Student: The surface this nanobody covers on acylphosphatase combines helices, bearing hydrophobic side chains and arginines, with a loop that exposes its backbone and a tyrosine.

The target sequence is MTAKADQMTVGFTFSGRLEPQGFVAFAEHRAARLSLGLTIASCDRDRCRLTLSGPEALIDAFEMAVSLGPYDSIVLDVSRFQTDEDLPAKAAS

The starting nanobody is QLQLVESGGGLVQAGGSMRLSCAASRNINDFIKGWHRQAPGKQRELVAKIYLDIAAYADSVKGRFTISRDNTKNTVYLQMNSLKVEDTAVYYCAALGDSFKLPYWGQGTQVTVSS

Predicted complex (target, then binder):
Amino acid sequence: MTAKADQMTVGFTFSGRLEPQGFVAFAEHRAARLSLGLTIASCDRDRCRLTLSGPEALIDAFEMAVSLGPYDSIVLDVSRFQTDEDLPAKAAS
Amino acid sequence: QLQLVESGGGLVQAGGSMRLSCAASRNINDFIKGWHRQAPGKQRELVAKIYLDIAAYADSVKGRFTISRDNTKNTVYLQMNSLKVEDTAVYYCAALGDSFKLPYWGQGTQVTVSS
């Protein structure tokens, strides 16, 4: 178990023809093998939204693995969003 | 421990055809495998994948591209027909085995489609 000082958090939307339970299990397996923090926001037959925390190189490896996906899910599109770059809530000004 | 080598790229006119090959240095029959591409200024995207005999395609290439494999040669193919200028990209072979931590990538092969 290795703690890292510099972590990043990246949001993903994986879109396609998914089997939700199997896809989530696959994503969890990949994240565990890479020692990444994974949070599933939602997953249905059309898309899975999740966030992933850890070193950038391992997050990239996760994206590549899940883009190939398990045999019973087909990922057709992958979009990233950055949670670290969310603007702070505007002050009442 | 696994090496993937792409070949078959080059220059082709729009409407033409081209076949890419990806040779693996070991048996990848049980691997999820396929092709991604990255065009200038764009993110890398899945083009096609195959696991056993189940294939899937990006919407932008469906009907024009066909993925196949030859398990006796440890090779994955991408047949590209009716090529468009928008198909211009570096094409990467990828493979992932369940027991492996990381996916494997080839070095990429350039496909350039001119009008």

How do they meet?

Tutor: Every structure and effect on binding here is a computed guess, presumably reasonable but unmeasured. Numbering is sequential along each chain, with no antibody scheme. The binder's CDR3 lies across target F26, R30, R33, M64 and A65. In its CDR2, K49 hydrogen-bonds to the backbone of target L68 and S73, while Y51 rests against target Y71.

Student: What does G34→Y/Y57→F do, in the binder's CDR1 and CDR2?

Tutor: It outperforms the start in silico and becomes the parent sequence, the one we carry forward. Glycine only grazes target L68, whereas tyrosine packs against it and hydrogen-bonds to the backbone of target G69. Binder position 57 stays peripheral. Target L68 also changes partners, losing binder I32, H36 and K49 as packing neighbours and gaining P103 and W105, while binder L102 reaches target A61. The new tyrosine plausibly anchors this arrangement, though neither mutation is tested alone.

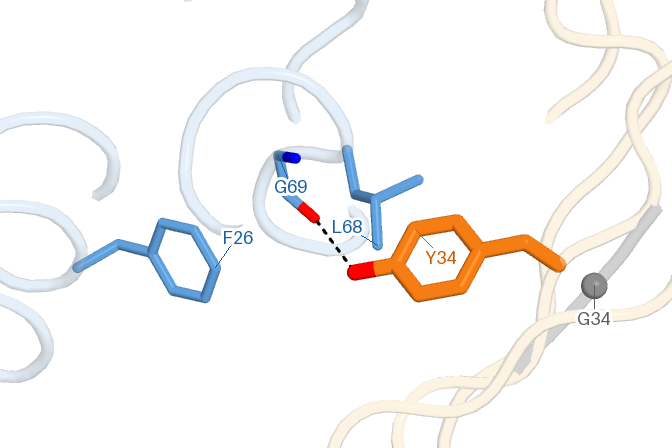
G34→Y near target F26, L68 and G69, with the old binder overlaid on the new pose, the old side chain gray, the new one orange and target residues blue. In every panel, a dashed line is a polar contact in that particular model; the description keeps to bonds found in a majority of the models.

Student: What about Y34→M/S99→D, in CDR1 and CDR3?

Tutor: This mutant underperforms badly in silico, with no reliable binding pose. Methionine is hydrophobic but lacks the hydroxyl to bond with target G69. Binder S99 only brushes target R33, so I suspect the lost tyrosine, without excluding the aspartate.

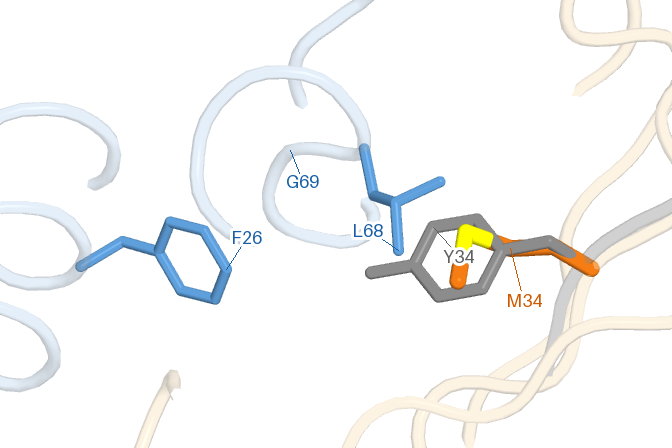
Y34→M overlaid on the parent pose, beside target F26, L68 and G69.

Student: And Y51→K/P103→G, in CDR2 and CDR3?

Tutor: In silico it heavily underperforms the parent sequence and cannot be placed confidently. Binder Y51 normally meets target Y71, and P103 sits against target M64, A65 and L68. Lysine trades an aromatic face for a flexible, charged chain, while glycine removes both packing surface and rigidity. Either could hurt.

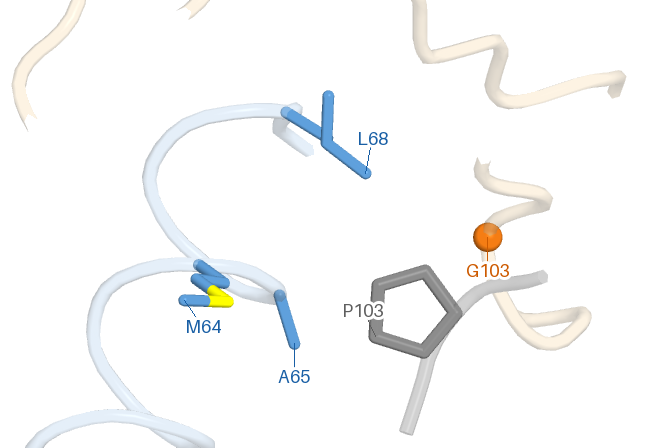
P103→G beside target M64, A65 and L68.

Student: How does L96→F/K101→P fare, both in CDR3?

Tutor: It underperforms by a wide margin in silico, leaving the pose uncertain. In the parent sequence, L96 contacts target F26 and R30, and K101 lies along target R33 and L34. Phenylalanine may be too bulky, and proline may distort the loop.

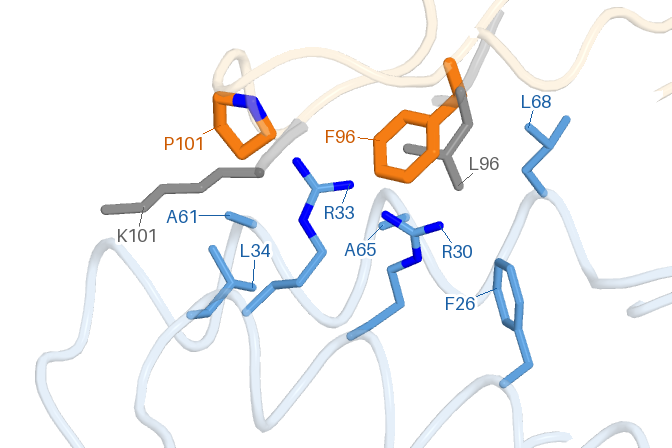
L96→F/K101→P among target F26, R30, R33, L34, A61, A65 and L68.

Student: What happens with Y51→I/F57→W, both in CDR2?

Tutor: The pair greatly underperforms in silico, and no trustworthy complex emerges. Isoleucine cannot offer target Y71 a flat ring, and tryptophan adds bulk where binder F57 only skims target R17. Their effects cannot be separated.

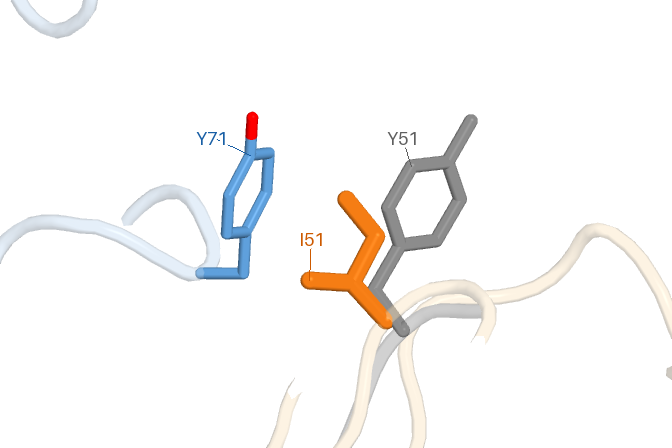
Y51→I overlaid on the parent pose, beside target Y71.

Student: And G97→R/P103→T, in CDR3?

Tutor: That underperforms severely in silico, without a dependable pose. Binder G97 bonds through its backbone to target R30, so arginine could bring both crowding and charge repulsion. Threonine puts a polar group where proline meets the hydrophobic patch of target M64, A65 and L68.

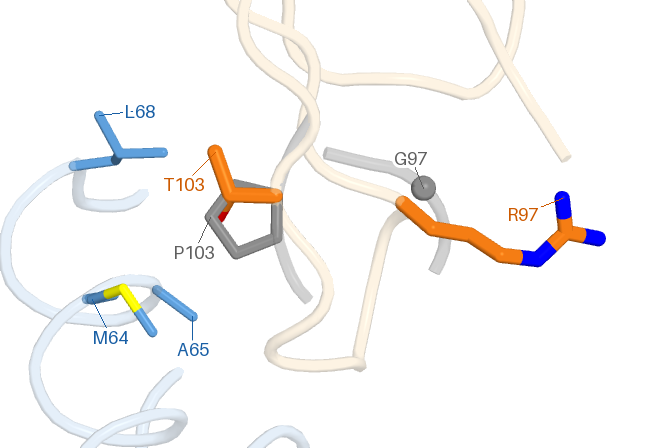
G97→R/P103→T overlaid on the parent pose, with target M64, A65 and L68.

Student: What of D98→S/L102→P, in the same loop?

Tutor: It strongly underperforms in silico, and its placement is unresolved. Binder D98 packs against target H29 and bonds to it through both backbone and side chain, a reach serine may lack. Proline replaces the leucine touching target A61 and could also bend the loop.

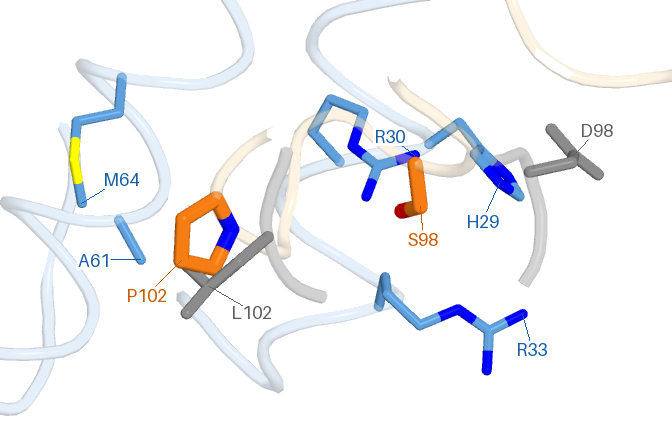
D98→S/L102→P overlaid on the parent pose, with target H29, R30, R33, A61 and M64.

Student: How about I32→S/P103→L, in CDR1 and CDR3?

Tutor: In silico the parent sequence far outperforms this mutant, which has no convincing pose. Serine gives up the hydrophobic bulk that binder I32 sets against target P70. Leucine keeps position 103 hydrophobic, so any harm there presumably concerns proline's shape or stiffness.

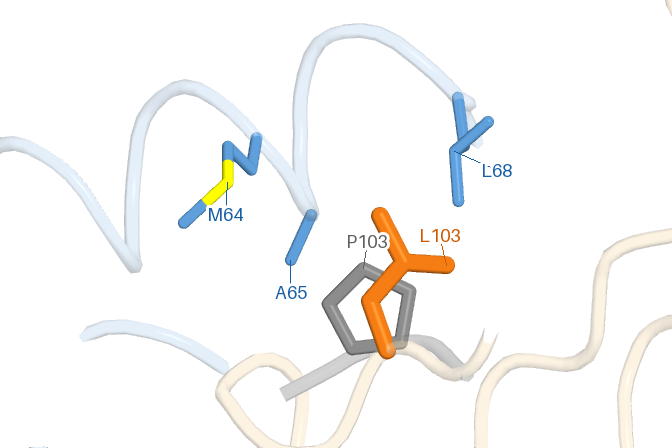
P103→L overlaid on the parent pose, beside target M64, A65 and L68.

Student: And I32→L/F100→M, in those same loops?

Tutor: It underperforms in silico. Leucine keeps target P70 and adds target F26 and Y71, methionine preserves the backbone bond to target R30, and binder H36 regains target L68. The contacts don't explain the decline: touching more is not necessarily better.

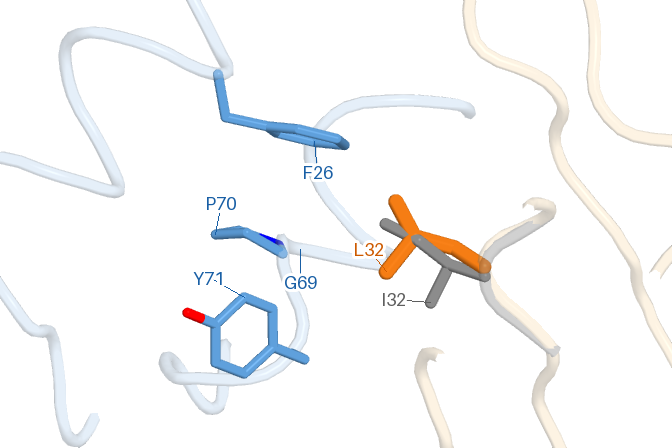
I32→L beside target F26, G69, P70 and Y71.

Student: What does I32→L/Y34→F do, within CDR1?

Tutor: This one underperforms sharply in silico and yields no reliable complex. Phenylalanine retains a ring for target L68 but lacks the hydroxyl for target G69. Since the previous mutant keeps its pose with I32→L, I infer that the hydroxyl matters.

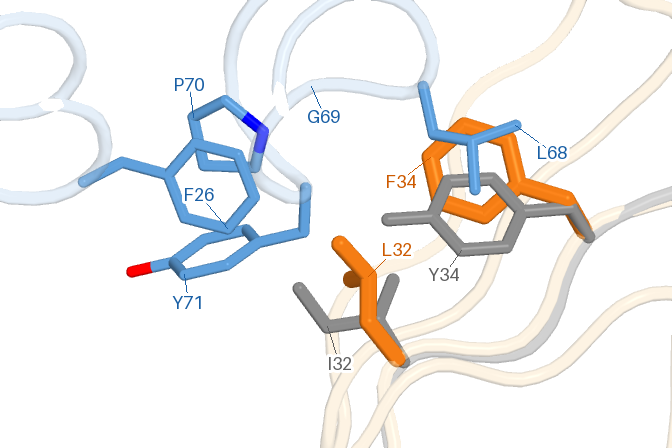
I32→L/Y34→F overlaid on the parent pose, with target F26, L68, G69, P70 and Y71.

Student: What about S99→Q/F100→V, in CDR3?

Tutor: It outperforms in silico, so both mutations join the parent sequence. Where serine hardly reaches target R33, glutamine makes a backbone hydrogen bond. Valine keeps the backbone bond to target R30, so that bond needs no aromatic ring, and binder L102 gains target M64. The pair may help by letting the loop settle better against the helices.

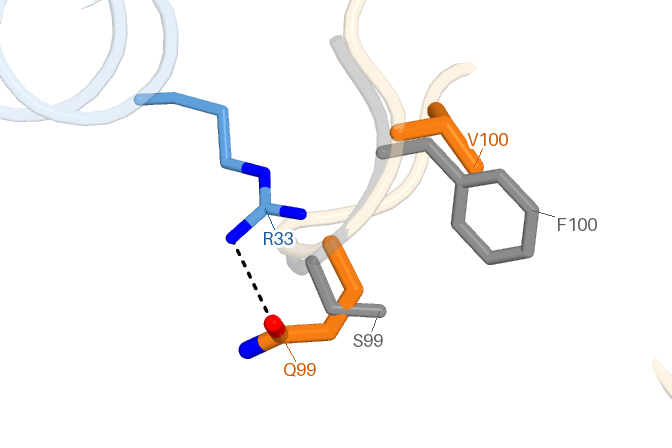
S99→Q/F100→V beside target R33.

Student: And Y34→G/K101→I, in CDR1 and CDR3?

Tutor: Against the new parent sequence it underperforms drastically in silico, with no credible pose. Glycine removes the side chain that engages target L68 and G69. Isoleucine replaces a lysine lying against target L34, which seems chemically reasonable, but this pair cannot reveal its own effect.

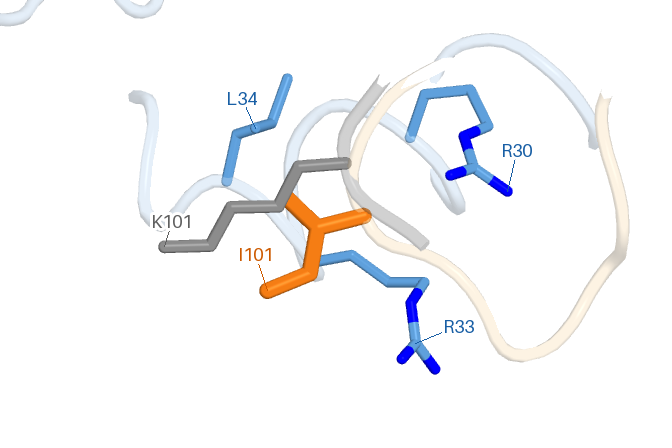
K101→I beside target R30, R33 and L34.

Student: How does Y51→L/L102→M do, in CDR2 and CDR3?

Tutor: It probably underperforms in silico. Leucine still touches target Y71, but methionine holds only target A61 and loses target M64. Binder D98 also stops packing against target H29. That may reflect a looser CDR3 fit.

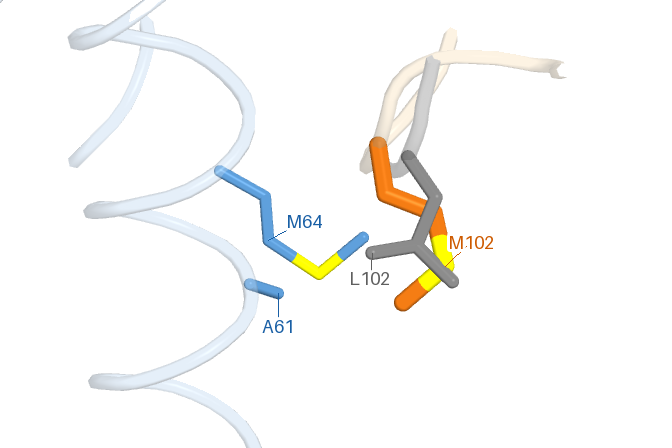
L102→M beside target A61 and M64.

Student: And D98→R/L102→T, in CDR3?

Tutor: The mutant underperforms greatly in silico and cannot be positioned with confidence. Arginine replaces the partner of target H29 with a positive charge near target R30 and R33, which may repel it. Threonine offers less hydrophobic surface to target A61 and M64.

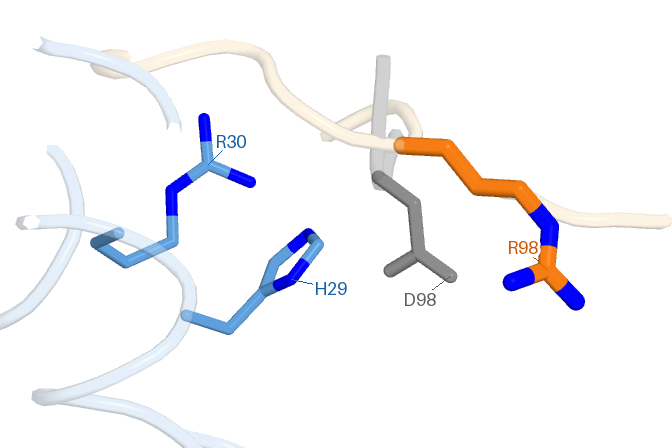
D98→R overlaid on the parent pose, beside target H29 and R30.

Student: What happens with I54→Y/K101→I, in CDR2 and CDR3?

Tutor: In silico it outperforms the parent sequence and takes its place. Binder I54 contacts target Y71, and the larger tyrosine extends that to target D72. Binder I101 keeps the packing against target L34, a suitable hydrophobic partner, and adds a backbone bond to target R30. Both may contribute. Because K101→I is accommodated here, Y34→G looks the likelier cause of their earlier joint decline.

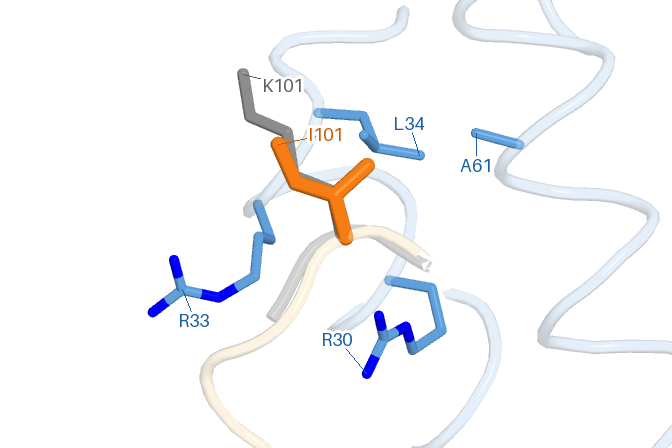
K101→I beside target R30, R33, L34 and A61.

Student: What of Y34→G/A56→L, in CDR1 and CDR2?

Tutor: It underperforms heavily in silico, with no settled pose. The tyrosine's hold on target L68 and G69 is again removed. Binder A56 only grazes target Y71 and I74, and whether leucine fills a gap or crowds that loop remains unclear.

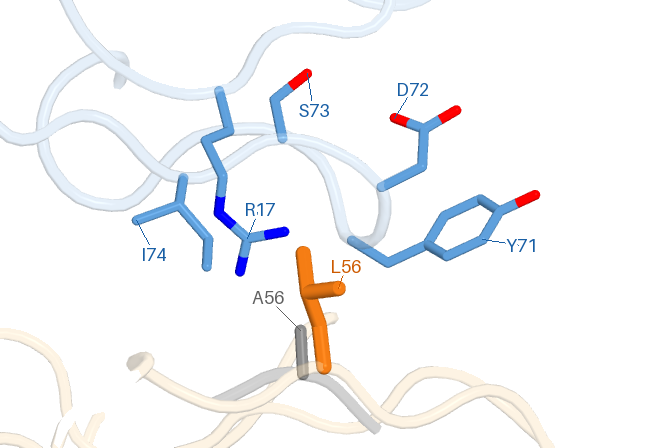
A56→L beside target R17, Y71, D72, S73 and I74.

Student: And I32→F/D98→A, in CDR1 and CDR3?

Tutor: This pair underperforms by a large margin in silico, though it retains a pose. Phenylalanine keeps target P70 and adds target F26. Alanine gains a backbone bond to target R33 but gives up the bonds and packing with target H29, and binder Y54 loses target D72. Those losses may outweigh the gains.

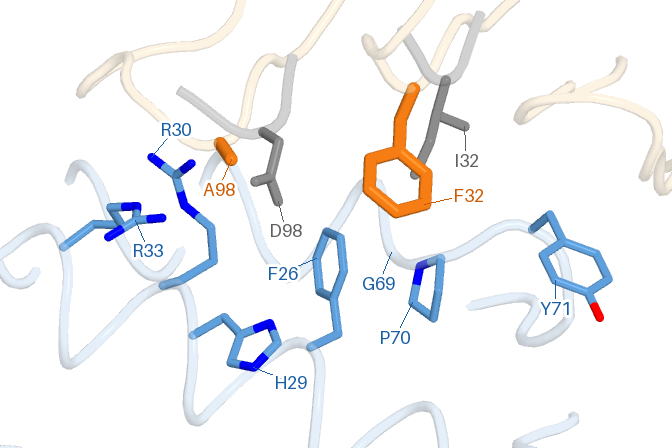
I32→F/D98→A among target F26, H29, R30, R33, G69, P70 and Y71.

Student: How about F57→Y/L102→D, in CDR2 and CDR3?

Tutor: In silico it severely underperforms the parent sequence. Binder F57 by now makes a backbone bond to target R17, whereas tyrosine merely brushes target I74. Aspartate scarcely reaches target A61 and M64, as might be expected of a charge facing a hydrophobic patch. Binder Y54 also loses target D72, and D98 loses its backbone bond to target H29.

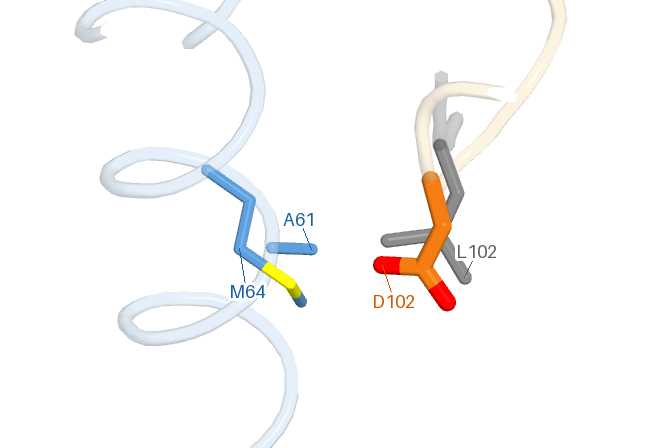
L102→D beside target A61 and M64.

Student: Which design comes out best overall?

Tutor: The one carrying G34→Y/I54→Y/Y57→F/S99→Q/F100→V/K101→I. It far outperforms the start in silico, and its interface is confidently predicted.

Its sequence is QLQLVESGGGLVQAGGSMRLSCAASRNINDFIKYWHRQAPGKQRELVAKIYLDYAAFADSVKGRFTISRDNTKNTVYLQMNSLKVEDTAVYYCAALGDQVILPYWGQGTQVTVSS

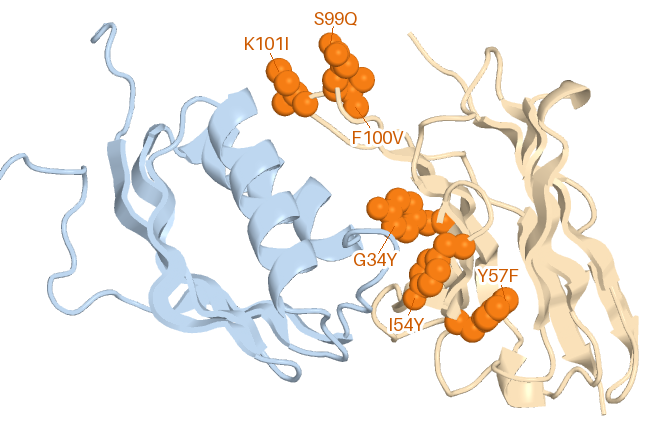
The whole final complex, with the target pale blue, the binder pale orange and side chains that differ from the start as orange spheres.

Student: So what does this target want from a binder?

Tutor: Along the target's loop, the predictions favor rings and hydrogen-bond donors. Binder Y34 packs against target L68 and bonds to the backbone of target G69, while binder K49 bonds to the backbone of target L68, P70 and S73. Tyrosines at binder 51 and 54 meet target Y71, and isoleucine at 32 meets target P70. At the edge, target R17 takes a backbone bond from binder F57 and a salt bridge from binder D59.

Along the helices, they favor a CDR3 whose backbone at 97 to 101 bonds to target H29, R30 and R33, with glycine at 97 and aspartate at 98. Hydrophobic binder residues L96, I101, L102, P103 and W105 together cover target F26, L34, A61, M64, A65 and L68.

They disfavor replacing binder Y34, Y51, D98 or P103, putting arginine at 97 or 98, adding prolines to CDR3, or making 102 polar. Since the mutations all come in pairs, each preference is an inference, firmest where several mutants agree.